The target is a DUF1508 domain-containing protein from Flavobacteriia. Its binding site spans a stretch of β-strand and the neighbouring helices and loops.

Target sequence: MSAFIISKRINDEYKFEFTSRRGKVIFTSNNFELKFECEDEIEFLKATVGDAVFLKFKSSRGKFFFRLIIHDKEMAISRKYTTQLLLQKGIDEIIKYASKSEILDFSNNDFTFFDDLEQEQ

The binder is an antibody Fv with a heavy chain (HC) and a light chain (LC).

Starting sequences: VH: EVQLVQSGAEVKKPGESLKISCKGSGYTFTGPPIGWVRQMPGKGLEWMGDIGPSSLKPYYSEKFKVQVTISADKSISTAYLQWSSLKASDTAMYYCARASQSQGQAYAYWGQGTLVTVSS VL: DIVMTQTPLSLSVTPGQPASISCRSSQSLDQYEAIGVVHWYLQKPGQSPQLLIYEVSNRYEGVPDRFSGSGSGTDFTLKISRVEAEDVGVYYCMQTIQRPFTFGQGTKVEIK

Structure prediction before any mutation:
């Protein structure tokens, strides 16, 4: 199932990631100093995903990614995808599931299983 | 099938109020924003603003920010454009259009337009 | 605001000949190649605008393959490989990288 994953980085800052129904990271948030800031941002994103804009880019290495924008604020950056079709599938997953996805809090650990964000698949 | 149906043509006098509508069908209104586009007689397209169907929060181009109000009623899948006091310079064709979140916010669906004539 | 400047503003074309319309943005749209922020519309006489090309180079459903789009950075182009009578109208580019969204001035295409 699709989910928001809260984790704590080695520098004690918080982030969230949104994962697909198959467990792959789709996008990663900015860092937050406090956990409640991270939680508030997730709730804002869930409430406003219908307003989201997905700006698509091609990296210098030929990979594709998007920046997630809501009300002129950059909320997150996607992982790198090898094709535009795969990028689009990630976008479609967010549009369909983000507003109703659960939040899983793994921030009680010093390290998360999702810190290894892959730039391509 | 996605359709945007706008309210009919209007003939008004300066100083009158007006609210025109854009009703969507064939999709869930929780999708992409609805935009408003003005076309003055013989002129090009001007983006006026849009409204997000989730937040119901409008965004205005600075040119139009104090001239119009953009709103929506989610329960009837309808977006609105309204003036509190029309001017002769508001005479134009007004289109609504639906953005795509996943096609770069391209306007794939357009209403038929509402002609507003304001005669002094 | 990002200004989109179209050239030419008017184009008279012999049927069957190619046409090319340029759209230039007032600022670069990418650190990378832009892939999703410029779109092209056709407004035929007396009609609403219709989407032709989205995300720079993708033809919208039902658009003939004689239409193609390309570009990056500040420079974007719409090409019609063989202009037909049904292609008459005003062509607009539009940027959607940031609000307010902006259209080019339009290019009127006529048959001579």
């Amino acid at each position: 199932m699709s989910a928001f994953i809260i984790s704590k980085r080695i520098n004690d800052e918080y982030k969230f990631e949104f994962t697909s129904r198959r467990g792959k990271v789709i996008f990663t948030s900015n860092n937050f100093e406090l956990k409640f800031e991270c939680e508030d941002e997730i709730e804002f994103l869930k409430a406003t995903v219908g307003d989201a804009v997905f700006l698509k880019f091609k990296s210098s290495r030929g990979k594709f990614f998007f920046r997630l924008i809501i009300h002129d604020k950059e909320m997150a950056i996607s992982r790198k995808y090898t094709t535009q079709l795969l990028l689009q599938k990630g976008i479609d997953e967010i549009i369909k599931y983000a507003s109703k996805s659960e939040i899983l809090d793994f921030s009680n650990n010093d390290f998360t299983f999702f810190d290894d964000l892959e730039q391509e698949q | 099938e996605v359709q945007l149906v706008q309210s009919g043509a209007e003939v008004k006098k300066p100083g009158e109020s007006l609210k025109i509508s854009c009703k969507g069908s064939g999709y869930t209104f929780t999708g992409p924003p609805i935009g408003w586009v003005r076309q003055m007689p013989g002129k090009g397209l001007e983006w006026m603003g849009d409204i997000g169907p989730s937040s119901l929060k409008p965004y205005y181009s600075e040119k139009f920010k104090v001239q119009v109000t953009i709103s929506a009623d989610k329960s009837i899948s309808t977006a609105y454009l309204q003036w509190s006091s029309l001017k002769a310079s508001d005479t134009a064709m007004y289109y609504c259009a639906r953005a795509s979140q996943s096609q770069g916010q391209a306007y794939a669906y357009w209403g038929q337009g509402t002609l507003v004539t304001v005669s002094s | 605001d990002i200004v989109m400047t179209q050239t030419p503003l008017s184009l008279s074309v012999t049927p069957g000949q190619p046409a090319s319309i340029s759209c230039r943005s007032s600022q670069s749209l990418d650190q990378y190649e832009a892939i999703g922020v410029v779109h092209w519309y056709l407004q035929k006489p007396g009609q609403s605008p219709q989407l032709l090309i989205y995300e720079v180079s993708n033809r919208y459903e039902g658009v003939p393959d004689r239409f193609s789009g390309s570009g990056s950075g500040t420079d974007f182009t719409l090409k019609i490989s063989r202009v037909e009578a049904e292609d008459v109208g005003v062509y607009y580019c539009m940027q959607t990288i940031q609000r307010p969204f902006t259209f080019g001035q339009g290019t009127k295409v006529e048959i001579k």

Numbering is sequential along each chain, and residues without an HC or LC label belong to the target. The site runs from Gly50 and Asp51 through the strand Val53 to Lys58, and includes Phe64 and the helix bearing Gln88 and Ile95. All structures and binding effects described here are predicted by computation, not measured. Each design is made from, and compared with, the best so far, called the incumbent.

## Design 1

LC Glu33Arg reverses a charge in CDR-L1, where the glutamate grazes Phe57 and Lys58. The design ranks about the same and is set aside. Arginine lies against Lys58, Ser59 and Ser60 and forms a backbone-to-backbone hydrogen bond with Lys58, without evident benefit.

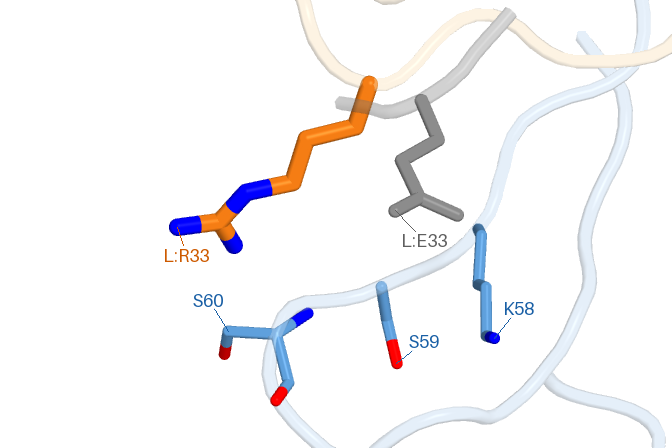
LC Glu33Arg, with the old side chain gray, the new one orange, and target Lys58, Ser59 and Ser60 blue. In every panel, a dashed line is a polar contact in that particular model; some don't hold up in repeat predictions, and the text doesn't count them.

## Design 2

LC Arg99Ile replaces a CDR-L3 arginine in light contact with Val53 and Asp72. It ranks worse, and the incumbent stays. No reliable pose emerges, but a lost attraction to the acidic Asp72 may contribute.

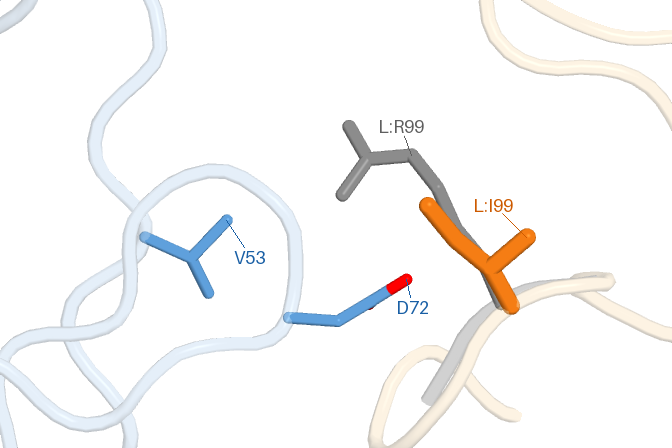
LC Arg99Ile, overlaid on the earlier pose beside target Val53 and Asp72.

## Design 3

LC Glu55Trp changes a CDR-L2 glutamate that rests against Lys56 and forms a salt bridge with it. The result ranks far worse. Tryptophan cannot be placed with confidence; it is bulky and uncharged, so crowding and loss of the ion pair are plausible causes.

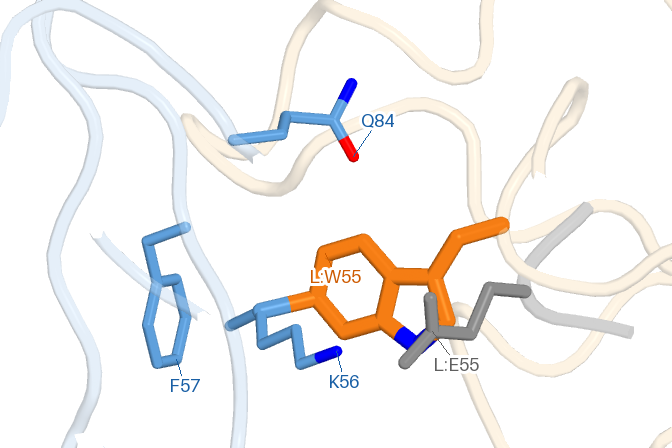
LC Glu55Trp with target Lys56, Phe57 and Gln84.

## Design 4

HC Pro53Arg + LC Glu33Asp alters two marginal contacts: the CDR-H2 proline brushes Gly50 and Asp51, and the glutamate brushes Phe57 and Lys58. The pair ranks level with the incumbent and is not kept. The backbones of HC Arg53 and HC Ser55 gain hydrogen bonds to Asp51, and LC Asp33 pairs its backbone with that of Lys58. Extra hydrogen bonds need not help, perhaps because they replace bonds to water.

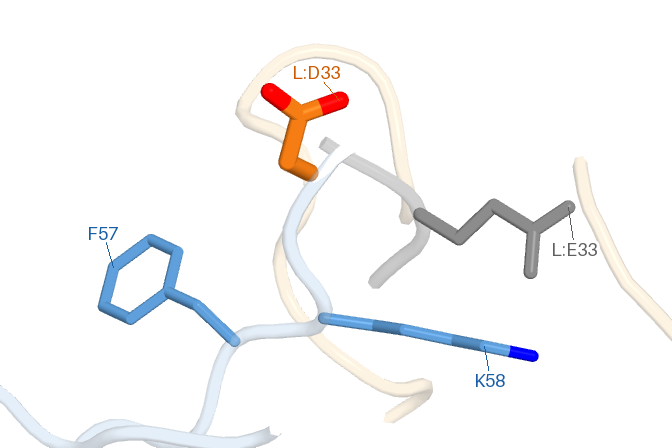
LC Glu33Asp with target Phe57 and Lys58.

## Design 5

LC Ile35Glu puts an acid where a CDR-L1 isoleucine nestles against Lys56, Phe57 and Phe64. This design ranks far worse. Its pose is uncertain, but two aromatic rings and the hydrocarbon stem of a lysine probably offer a carboxylate little compensation for shedding water.

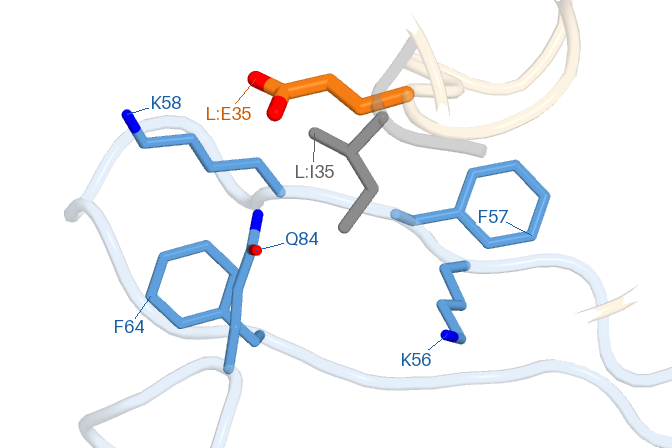
LC Ile35Glu among target Lys56, Phe57 and Phe64.

## Design 6

HC Ser54Gln + HC Gln101Asp changes two residues that hydrogen-bond to the target backbone. The CDR-H2 serine bonds to Gly50, while the CDR-H3 glutamine bonds to Val49, Gly50 and Ala52 and lies against Phe54 and Ile95. Together the mutations rank worse, with no dependable pose. Aspartate is shorter than glutamine and lacks its amide donor, which could break that network, although neither mutation is tested alone.

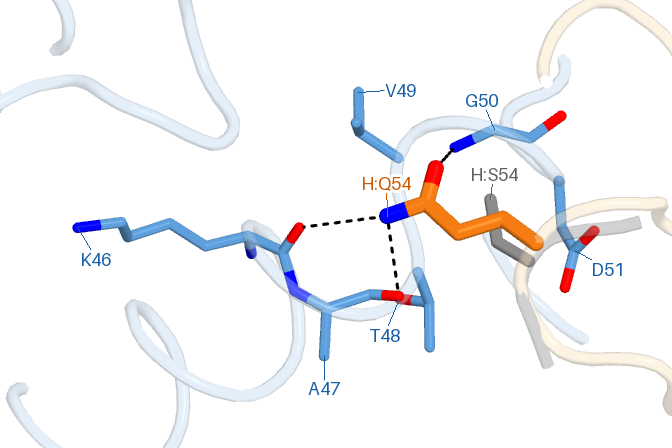
HC Ser54Gln near target Thr48, Val49, Gly50 and Asp51.

## Design 7

HC Ser102Lys + LC Tyr32Val replaces a CDR-H3 serine that hydrogen-bonds to Gln88 and, through its backbone, to Lys56, along with a CDR-L1 tyrosine resting on Phe57. The combination ranks worse. Its contacts cannot be assigned reliably; lysine may crowd the helix, the aromatic ring may be missed, or both.

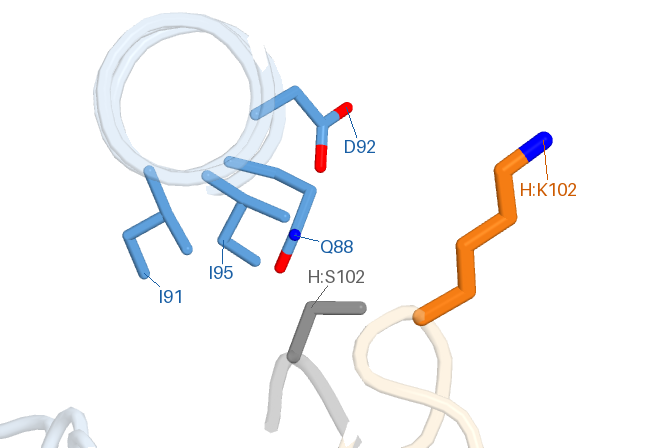
HC Ser102Lys, overlaid on the earlier pose beside target Gln88, Ile91, Asp92 and Ile95.

## Design 8

HC Ser54Ile + HC Ser102Asn replaces the serine bonded to Gly50 and the serine bonded to Lys56 and Gln88. The ranking is essentially unchanged, so the incumbent stays. Isoleucine only skims Asp51, and asparagine keeps just the bond to Gln88. Neither serine appears indispensable, though opposing effects could cancel.

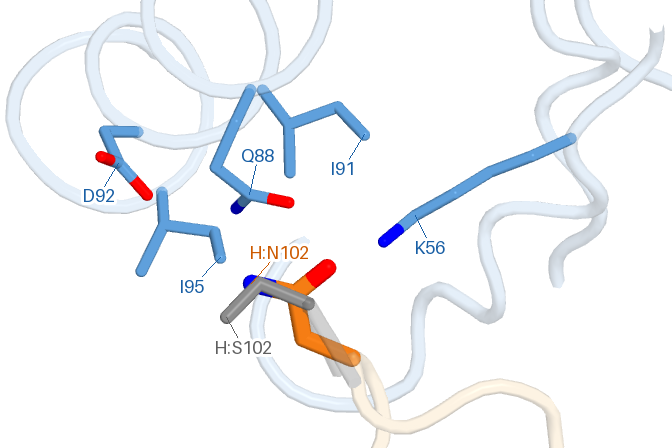
HC Ser102Asn with target Lys56, Gln88, Ile91, Asp92 and Ile95.

## Design 9

HC Thr30Asn + LC Ile97Leu changes a CDR-H1 threonine that just reaches Gly50 and a CDR-L3 isoleucine that just reaches Leu55. This design ranks better and becomes the incumbent. HC Asn30 and HC Gln101 now both sit against Gly50, while the leucine makes no consistent contact. A closer fit around Gly50 may explain the gain, but the credit cannot be divided between the mutations.

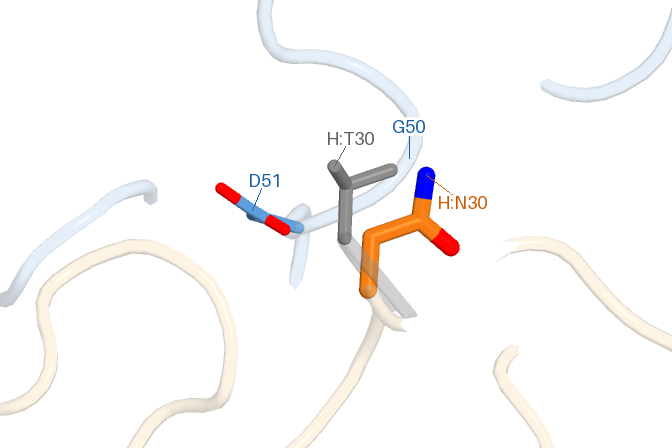
HC Thr30Asn near target Gly50 and Asp51, with the old binder overlaid on the new pose.

## Design 10

LC Tyr32Glu removes a ring that, in this incumbent, only grazes Phe57. It ranks worse. Glutamate grazes the same residue, so the contacts do not explain the drop.

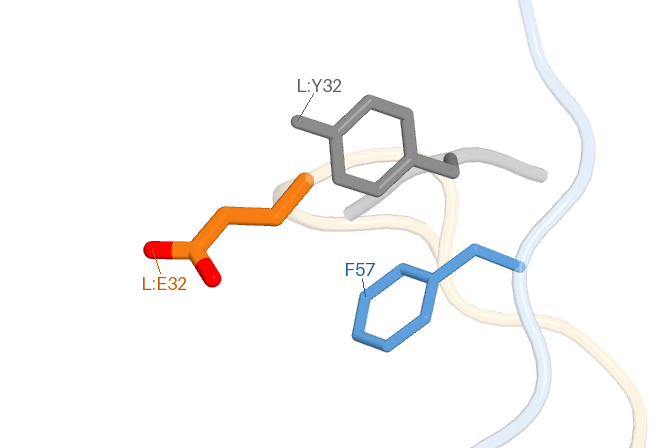
LC Tyr32Glu near target Phe57, with the old binder overlaid on the new pose.

## Design 11

LC Ile35Glu recurs in the new background, where isoleucine contacts Lys56, Phe57, Lys58 and Phe64. Again it ranks far worse and yields no trustworthy pose. The repetition strengthens the inference that this patch needs a nonpolar partner.

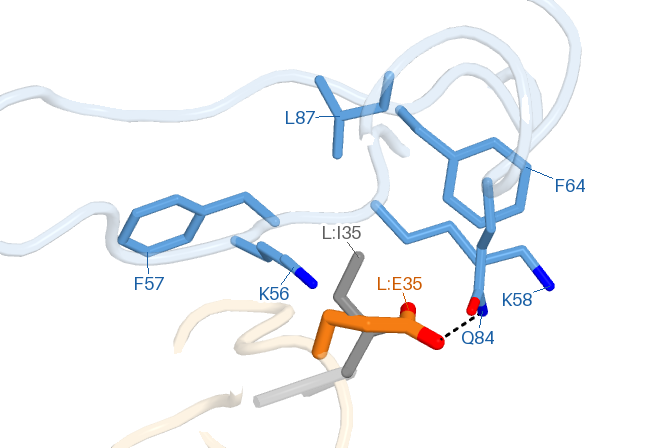
LC Ile35Glu among target Lys56, Phe57, Lys58 and Phe64.

## Design 12

LC Glu33Gly strips the side chain from a residue in faint contact with Lys58. The design ranks better and is the new incumbent. Glycine forms a backbone-to-backbone hydrogen bond with Lys58, but arginine and aspartate make that bond in the earlier background without a gain. Glycine's flexibility may let the loop form it with less strain.

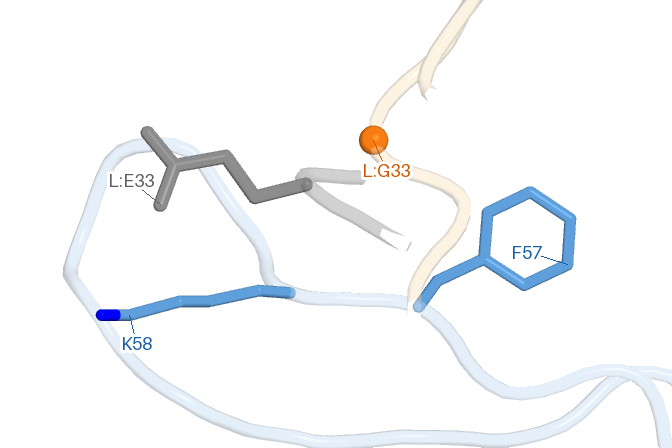
LC Glu33Gly near target Phe57 and Lys58, with the old binder overlaid on the new pose.

## Design 13

LC Leu97Phe enlarges a residue with no persistent target contact. It ranks about the same and is not retained. Phenylalanine also finds no steady partner, suggesting that extra bulk here adds little.

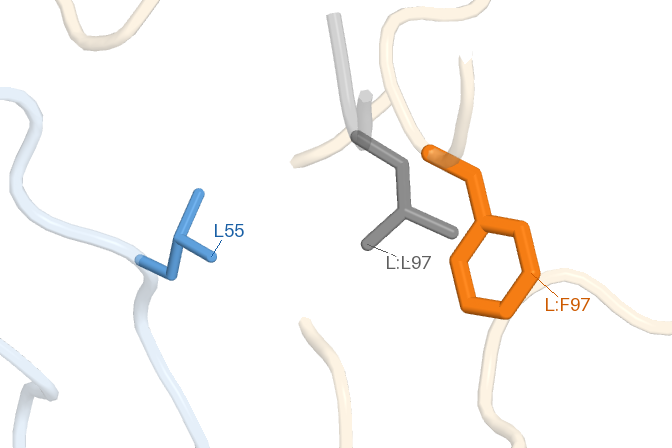
LC Leu97Phe with target Leu55.

## Design 14

LC Ala34Arg lengthens a CDR-L1 side chain that lies against Phe57. The ranking hardly moves, and alanine stays. Arginine reaches both Leu55 and Phe57, and HC Ser102 gains a hydrogen bond to Asp92. The cost of ordering a long side chain may offset these additions.

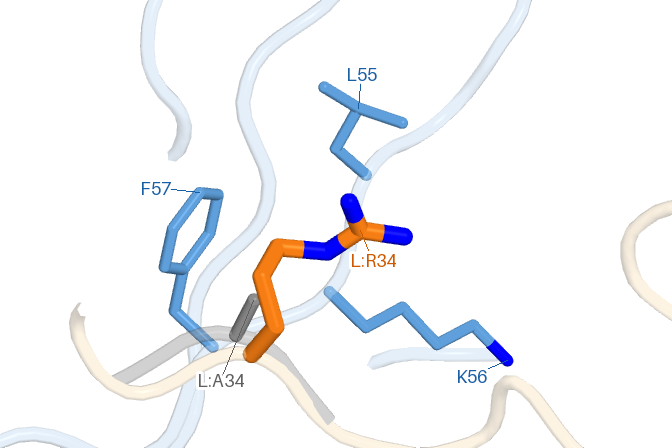
LC Ala34Arg with target Leu55, Lys56 and Phe57.

## Design 15

HC Pro32Gly replaces a CDR-H1 proline that brushes Gly50. This design ranks far better and takes over as incumbent. Glycine itself still only brushes Gly50, but HC Pro53 settles against Asp51 and the HC Ser102 backbone regains its bond to Lys56, while HC Gln101 loses contact with Ile95. Removing the rigid proline probably lets the neighbouring loops seat differently.

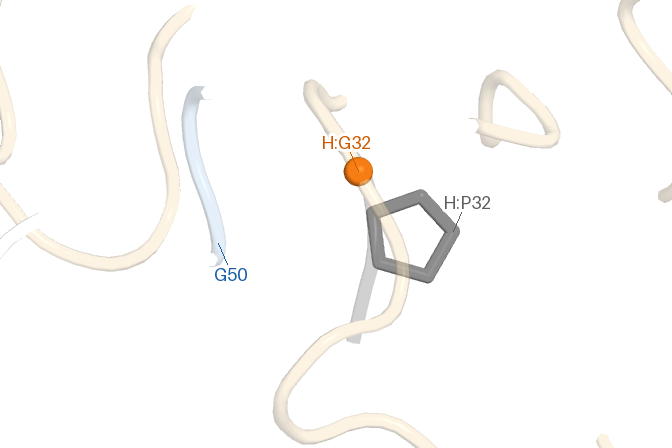
HC Pro32Gly with target Gly50.

## Design 16

HC Gln105Arg adds a charge where a CDR-H3 glutamine rests on Val53. The variant ranks worse. Arginine keeps that contact and HC Gln101 returns to Ile95, but HC Pro53 loses its packing with Asp51 and HC Ser102 its backbone bond to Lys56. The larger residue seems to undo the rearrangement seen in design 15.

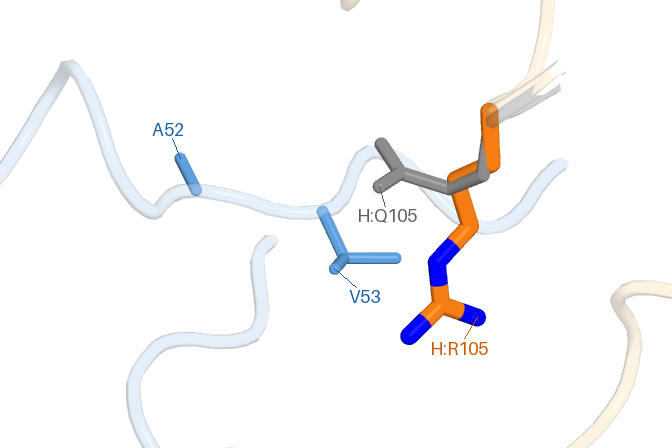
HC Gln105Arg with target Ala52 and Val53.

## What the target wants

Design 15 is the best overall. It carries HC Thr30Asn + HC Pro32Gly + LC Glu33Gly + LC Ile97Leu, ranks far better than the start, and has a confidently predicted interface.

Final sequences: VH: EVQLVQSGAEVKKPGESLKISCKGSGYTFNGGPIGWVRQMPGKGLEWMGDIGPSSLKPYYSEKFKVQVTISADKSISTAYLQWSSLKASDTAMYYCARASQSQGQAYAYWGQGTLVTVSS VL: DIVMTQTPLSLSVTPGQPASISCRSSQSLDQYGAIGVVHWYLQKPGQSPQLLIYEVSNRYEGVPDRFSGSGSGTDFTLKISRVEAEDVGVYYCMQTLQRPFTFGQGTKVEIK

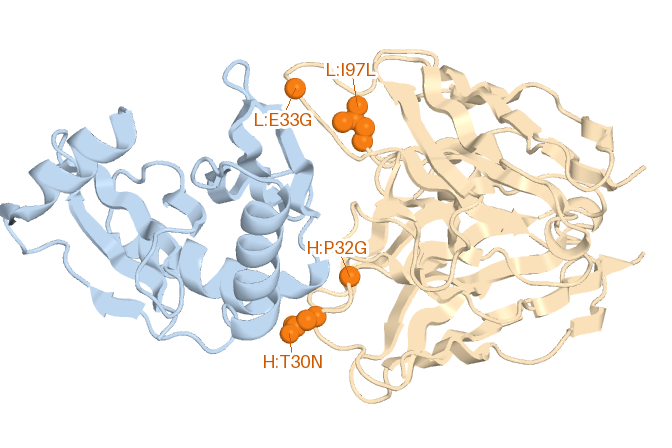
The final complex, with the target pale blue, the binder pale orange, and side chains that differ from the start as orange spheres.

Along the target strand, the predictions favor a hydrophobic side chain at LC 35 against Phe57 and Phe64, and an acid at LC 55 paired with Lys56. The backbones of LC Gly33 and LC Ile35 hydrogen-bond to those of Lys58 and Lys56, respectively. In the final model, LC Ala34, LC Leu97 and HC Gln105 cover Phe57, Leu55 and Val53 in turn.

Around Gly50, the modelled interface rests on neutral polar groups. HC Gln101 bonds to the backbones of Val49, Gly50 and Ala52, while HC Ser54 and HC Ser55 engage Gly50, Asp51 and His71 between them. HC Ser102 links Lys56 and Gln88. Glycine is favored at HC 32 and LC 33, probably because it lets the loops fit.

The predictions argue against an acid at LC 35, a bulky aromatic at LC 55 and arginine at HC 105. They also favor keeping LC Tyr32, LC Arg99 and, less certainly, HC Gln101. Longer side chains that merely add contacts at the rim bring no predicted gain.